Reshaping a nanobody against a putative ATP synthase subunit epsilon from Fokinia

Target sequence: MRIYISSPHGKIAECTASKVSFASLNGAMEIMDNHENFIAPLVNTNLTVARTDTSDVIAFDVTSGAIKMDNGECLILLELYKTSDSNY

Starting nanobody sequence: QVQLQESGGGLVQPGGSLRLSCIASGRTDSNYNMGWFRQVPGKERTFVSGIILEDGMPYYVNSVKGRFTISRDRAKNTVYLQMNSLKPEDTAVYYCAAGDDIFEPKYWGQGTQVTVSS

Backbone model:
């Protein structure tokens, strides 16, 4: 699946991954190619992205953000709720 | 155009520490990432860590998380990689990199050798 990672300040990364893992309020979630469409908040969670274009697993310590699965594309927005970033 | 210059490489024993620095010069029209890649002879460069200069948010390849810390000093246009608890498998040439997508950098430094050996 294609992964798009951004912040309010701009693009962070774009890659291909086999799995995205994070903790939701209902427990750990793993998102793969065949996962249904959804949107969820990221709150104080360790988010990992298992890349397929390399063997790397990339880790983010996310204070706030959102994740969205949209027809095989995974969109990750980080630091959505920082008040200092929304001022200007 | 952005120019990147690394420093701080060297030889250390296992369990030791090094701090890499990368100073950026030039101008960009947008926010972009800076970060570090490493290369072992005969292999491709691999991602180590990245940071957004504007907000300072770091990310890491999982194998270095907890041991390496990336940070920036906006006043000096400098990004640092503090490498602690170094292992022989961390031995590589470390490259500073920059771009709007850190996994596809547009700009590279010259590289600095890090060797972890007894």

Residues are numbered sequentially along each chain, not by an antibody scheme. The binder's CDR loops meet the target around H9 to C15, while its framework pairs backbone to backbone with target V57 and A59. All structures and outcomes here are computed, not measured in an assay. Each candidate makes one swap in the reference, the best binder so far.

Q: In CDR2, M57 rests against target L78. Is M57→F worth making?

A: Probably, yes: a gain in binding is predicted. The ring keeps L78 and adds target F60, D61 and E79, likely covering this partly hydrophobic patch more fully. This candidate becomes the reference.

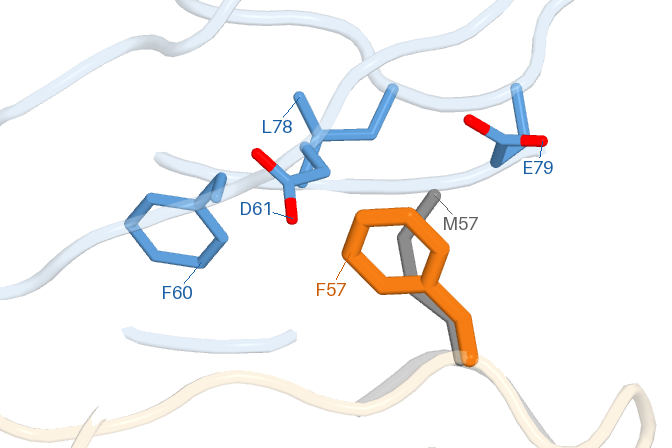
M57→F with target F60, D61, L78 and E79, showing the old side chain in gray, the new in orange and target residues in blue. These views use one predicted model apiece and draw its polar contacts as dashes; the text goes by what most predictions agree on, which may be fewer bonds.

Q: In CDR3, F103 sits against target A13, C15, R51 and I58. Is F103→L neutral for binding?

A: Yes, it is predicted to be about neutral, so the reference stands. Leucine touches the same residues, although binder V61 loses target I58. An aromatic ring seems dispensable here.

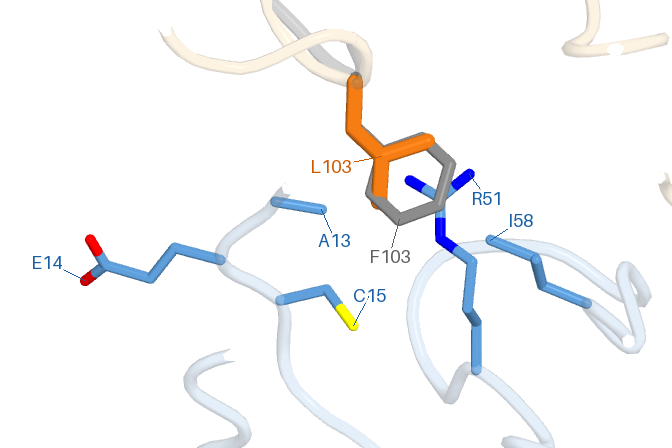
F103→L with target A13, C15, R51 and I58.

Q: CDR3's D101 touches target K11 and A13, forms a salt bridge with K11, and hydrogen-bonds to E14's backbone near that residue's like charge. Is the binder worse after D101→T?

A: Yes, it is predicted to bind far worse. No reliable pose emerges, so blaming the missing charge would be a guess.

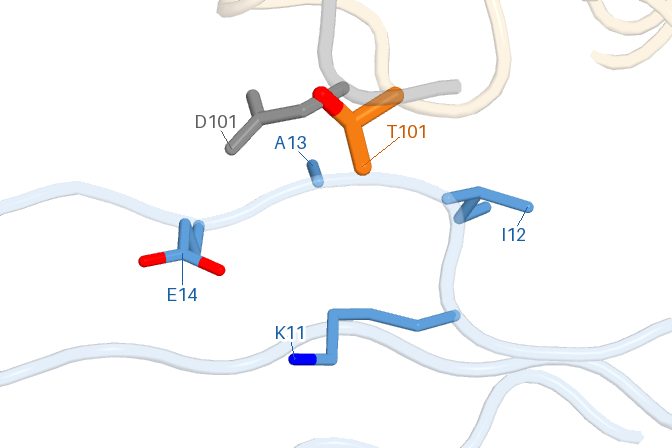
D101→T with target K11, I12, A13 and E14.

Q: Does F103→W, replacing the ring beside target A13, C15, R51 and I58, enhance affinity?

A: No, predicted affinity is greatly diminished. Tryptophan keeps those neighbours and adds target I5 and F60, but may be too bulky to sit comfortably. Extra contact does not guarantee a better fit.

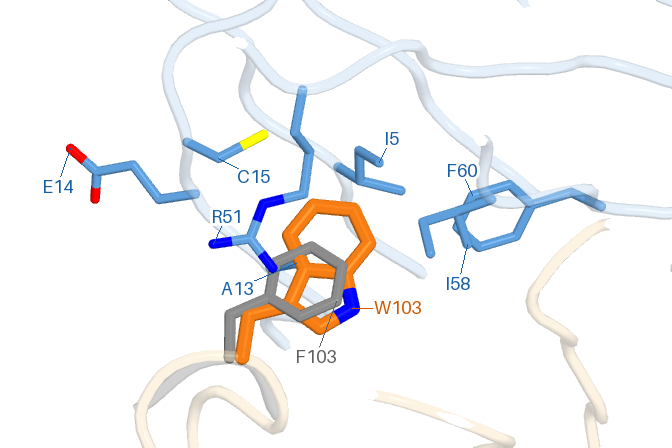
F103→W with target I5, A13, C15, R51, I58 and F60.

Q: CDR3's I102 makes a backbone-to-backbone hydrogen bond with target I12. What does I102→L do to affinity?

A: It lowers predicted affinity sharply, leaving no dependable pose. Isoleucine branches close to the backbone and favors an extended shape, which may support that bond.

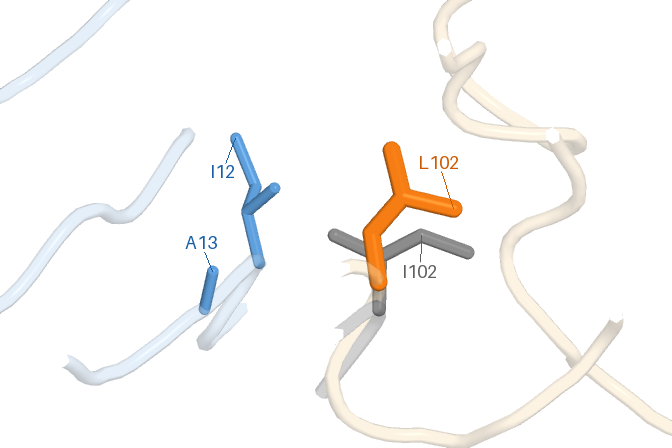
I102→L with target I12 and A13.

Q: Binder F57 lies against target F60, D61, L78 and E79. Is F57→H worth trying?

A: Probably not; binding is predicted to fall. Histidine hydrogen-bonds to target E79 and the D61 backbone but leaves F60 and L78. Hydrophobic contact seems more valuable here than polar bonds.

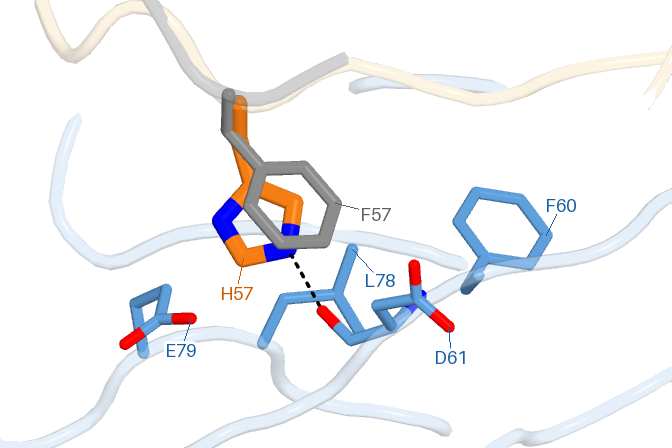
F57→H with target F60, D61, L78 and E79.

Q: Is F103→Q neutral, at the position touching target A13, C15, R51 and I58?

A: No, it is predicted to be very detrimental. Glutamine manages only a hydrogen bond to target R51. Binder R19, D55 and G56 gain contacts, but V61 loses target I58 and I102 loses its bond to target I12. Without a hydrophobic anchor, the binder probably shifts.

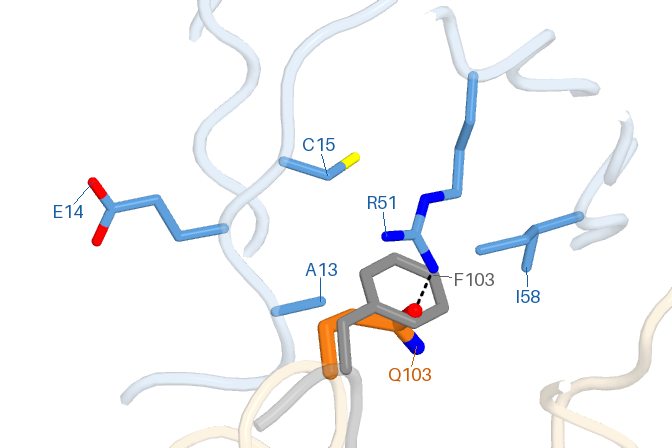
F103→Q with target A13, C15, R51 and I58.

Q: Binder D101 engages target K11, A13 and E14. Is binding worse after D101→W?

A: Yes, far worse in the prediction, with no trustworthy pose. The large ring may not fit beside the target strand, though no contacts are available to confirm this.

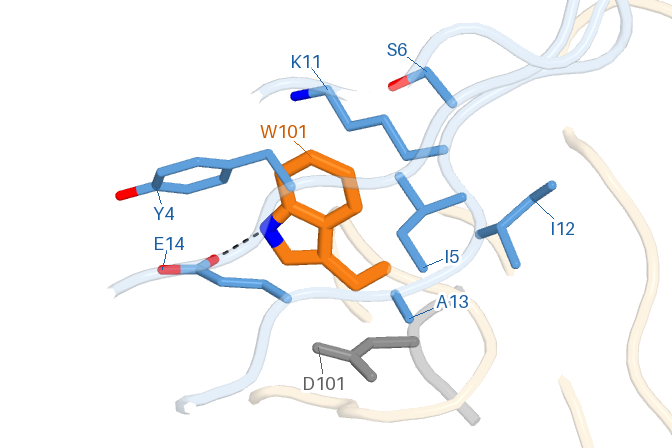
D101→W with target Y4, I5, S6 and K11 to E14.

Q: In CDR2, D55 touches target H9. Does D55→S enhance affinity?

A: Yes, enhanced affinity is predicted. Serine hydrogen-bonds to target E79, while binder N31 loses its bond to the target H9 backbone. A small neutral donor probably suits this acidic neighbour better than another acid does. This candidate is the new reference.

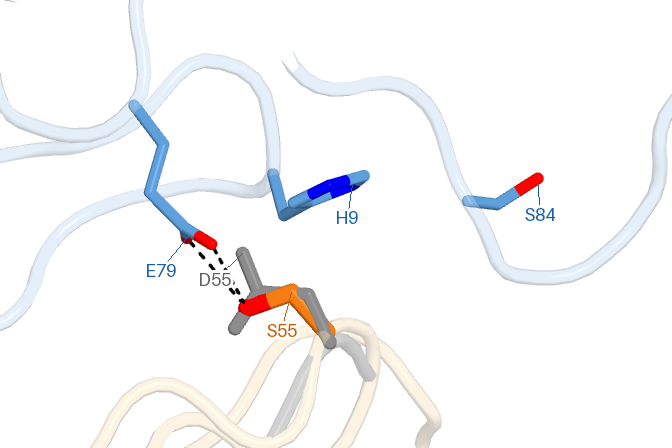
D55→S with target H9, E79 and S84.

Q: With S55 in place, D101 still engages target K11, A13 and E14. What does D101→T do to affinity now?

A: Nothing meaningful; predicted affinity holds steady, and D101 stays. Threonine rests against target I12 and A13, giving up the salt bridge but also the like charge near E14. The contacts do not explain why the same swap fared so badly before S55, but the salt bridge appears optional in this background.

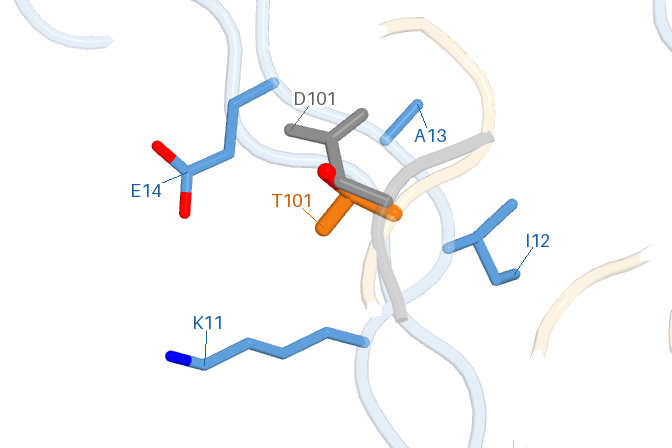
D101→T in the S55 background, with target K11, I12, A13 and E14.

Q: CDR2's I52 leans on target I12. Is I52→W worthwhile?

A: Probably not; a steep fall in binding is predicted. Tryptophan leaves I12 for target H9 and G10, suggesting it is too large for the space isoleucine fills.

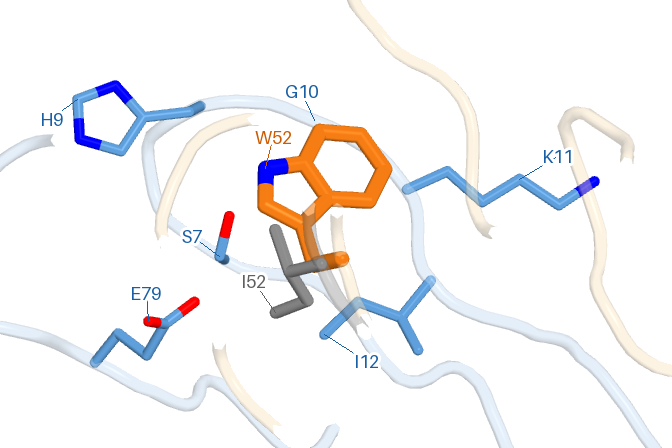
I52→W with target H9, G10 and I12.

Q: In CDR1, Y32 has no lasting contact with the target. Is Y32→L neutral?

A: No, it is predicted to be beneficial. Leucine makes no lasting contact either, but binder F57 now reaches target V62. The effect may be indirect, through the way the loops settle. This candidate takes over as the reference.

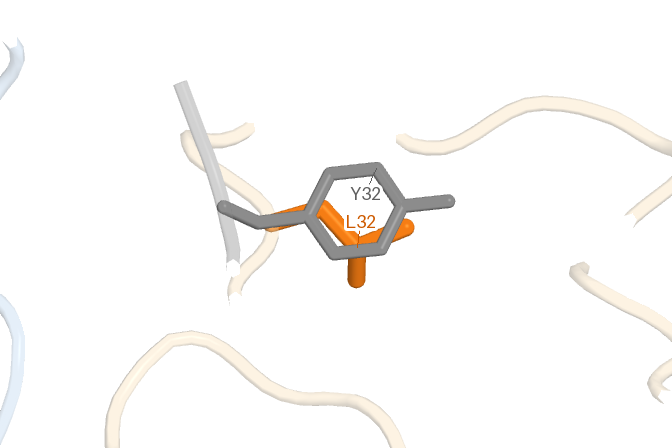
Y32→L, with no target residue close enough to draw.

Q: CDR1's N33 touches target I12 and hydrogen-bonds to the backbone of target K11 and I12. Is the binder worse after N33→F?

A: Yes, it is predicted to bind worse. Phenylalanine cannot make those bonds and finds no stable contact. Binder L32 picks up target I12, but I52 and E54 move from target I12 and H9 to L80 and K82, and S55 loses target E79. The asparagine probably keeps the loops aligned.

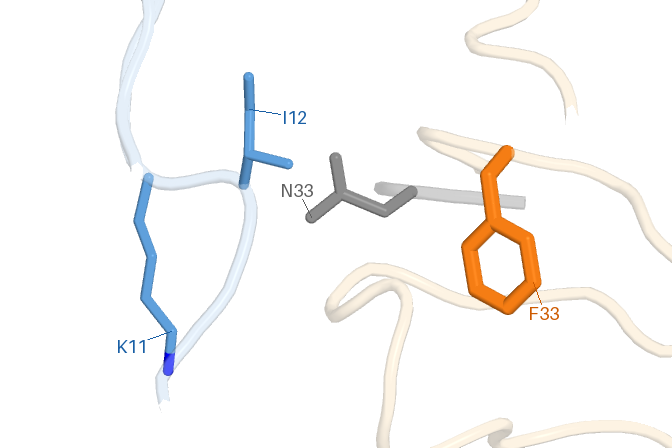
N33→F with target K11 and I12.

Q: Does F103→R, in the spot bordered by target A13, C15, R51 and I58, enhance affinity?

A: No, predicted affinity is much diminished, and no convincing pose appears. A positive charge probably suits neither the hydrophobic surface nor nearby target R51.

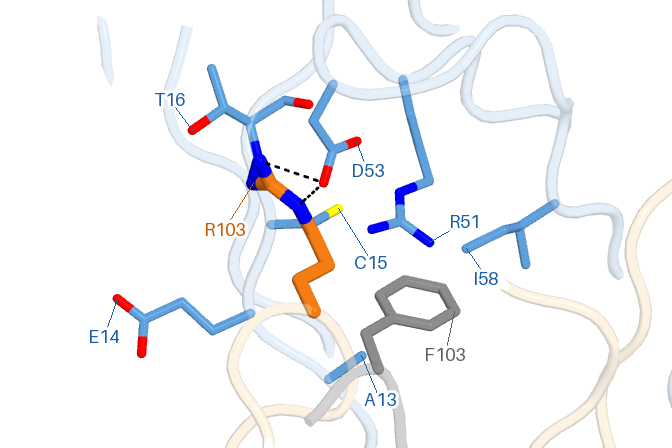
F103→R with target A13, C15, R51, D53 and I58.

Q: CDR2's E54 lies against target H9. What does E54→D do to affinity?

A: Little change is expected, so E54 stays. Aspartate keeps the H9 contact and adds a hydrogen bond to it. Either acid seems adequate.

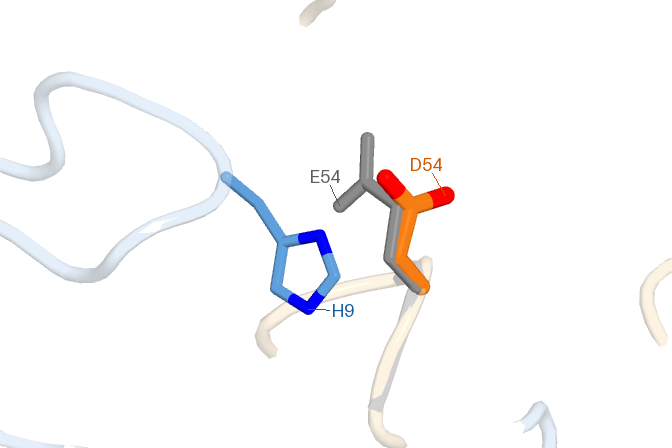
E54→D with target H9.

Q: Binder S55 hydrogen-bonds to target E79. Is S55→L worth making?

A: Probably not; binding is predicted to drop sharply. Leucine trades the bond for contact with target H9, L80 and K82. Binder F57 loses target V62 and Y88, and binder P58 also loses Y88, so the added bulk likely displaces CDR2.

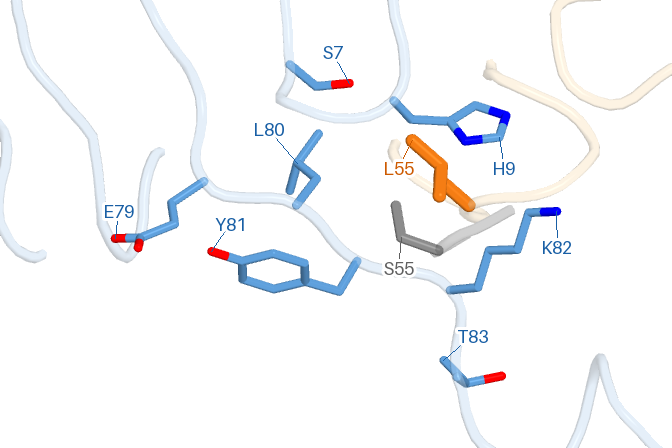
S55→L with target H9, E79, L80 and K82.

The best design carries M57→F, D55→S and Y32→L. It is predicted to bind far better than the starting nanobody, with a confidently modelled interface.

Final sequence: QVQLQESGGGLVQPGGSLRLSCIASGRTDSNLNMGWFRQVPGKERTFVSGIILESGFPYYVNSVKGRFTISRDRAKNTVYLQMNSLKPEDTAVYYCAAGDDIFEPKYWGQGTQVTVSS

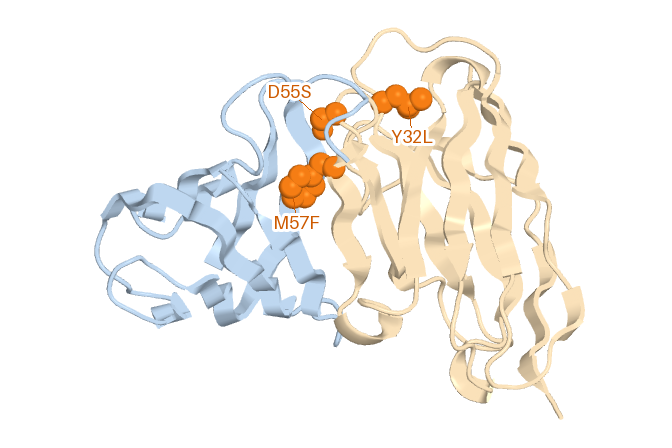
The final complex, with the target pale blue, the binder pale orange and the changed side chains as orange spheres.

The predictions favor a binder that holds the backbone of target K11 and I12 through N33 and I102, with compact I52 against target I12. Binder position 103 needs a medium-sized hydrophobic side chain, phenylalanine or leucine, against target A13, C15, R51 and I58. Position 57 does best with phenylalanine over target F60, V62 and L78, and position 55 with a small hydrogen-bond donor facing target E79. Leucine is preferred to tyrosine at 32, and either acid serves at 54. Aspartate is the safer choice at 101, since threonine is tolerated in only one background. The framework contacts along target D56 to D61 persist but remain untested by swaps.

The predictions argue against tryptophan at binder positions 52, 101 and 103, glutamine or arginine at 103, histidine at 57, phenylalanine at 33, and leucine at 55 or 102.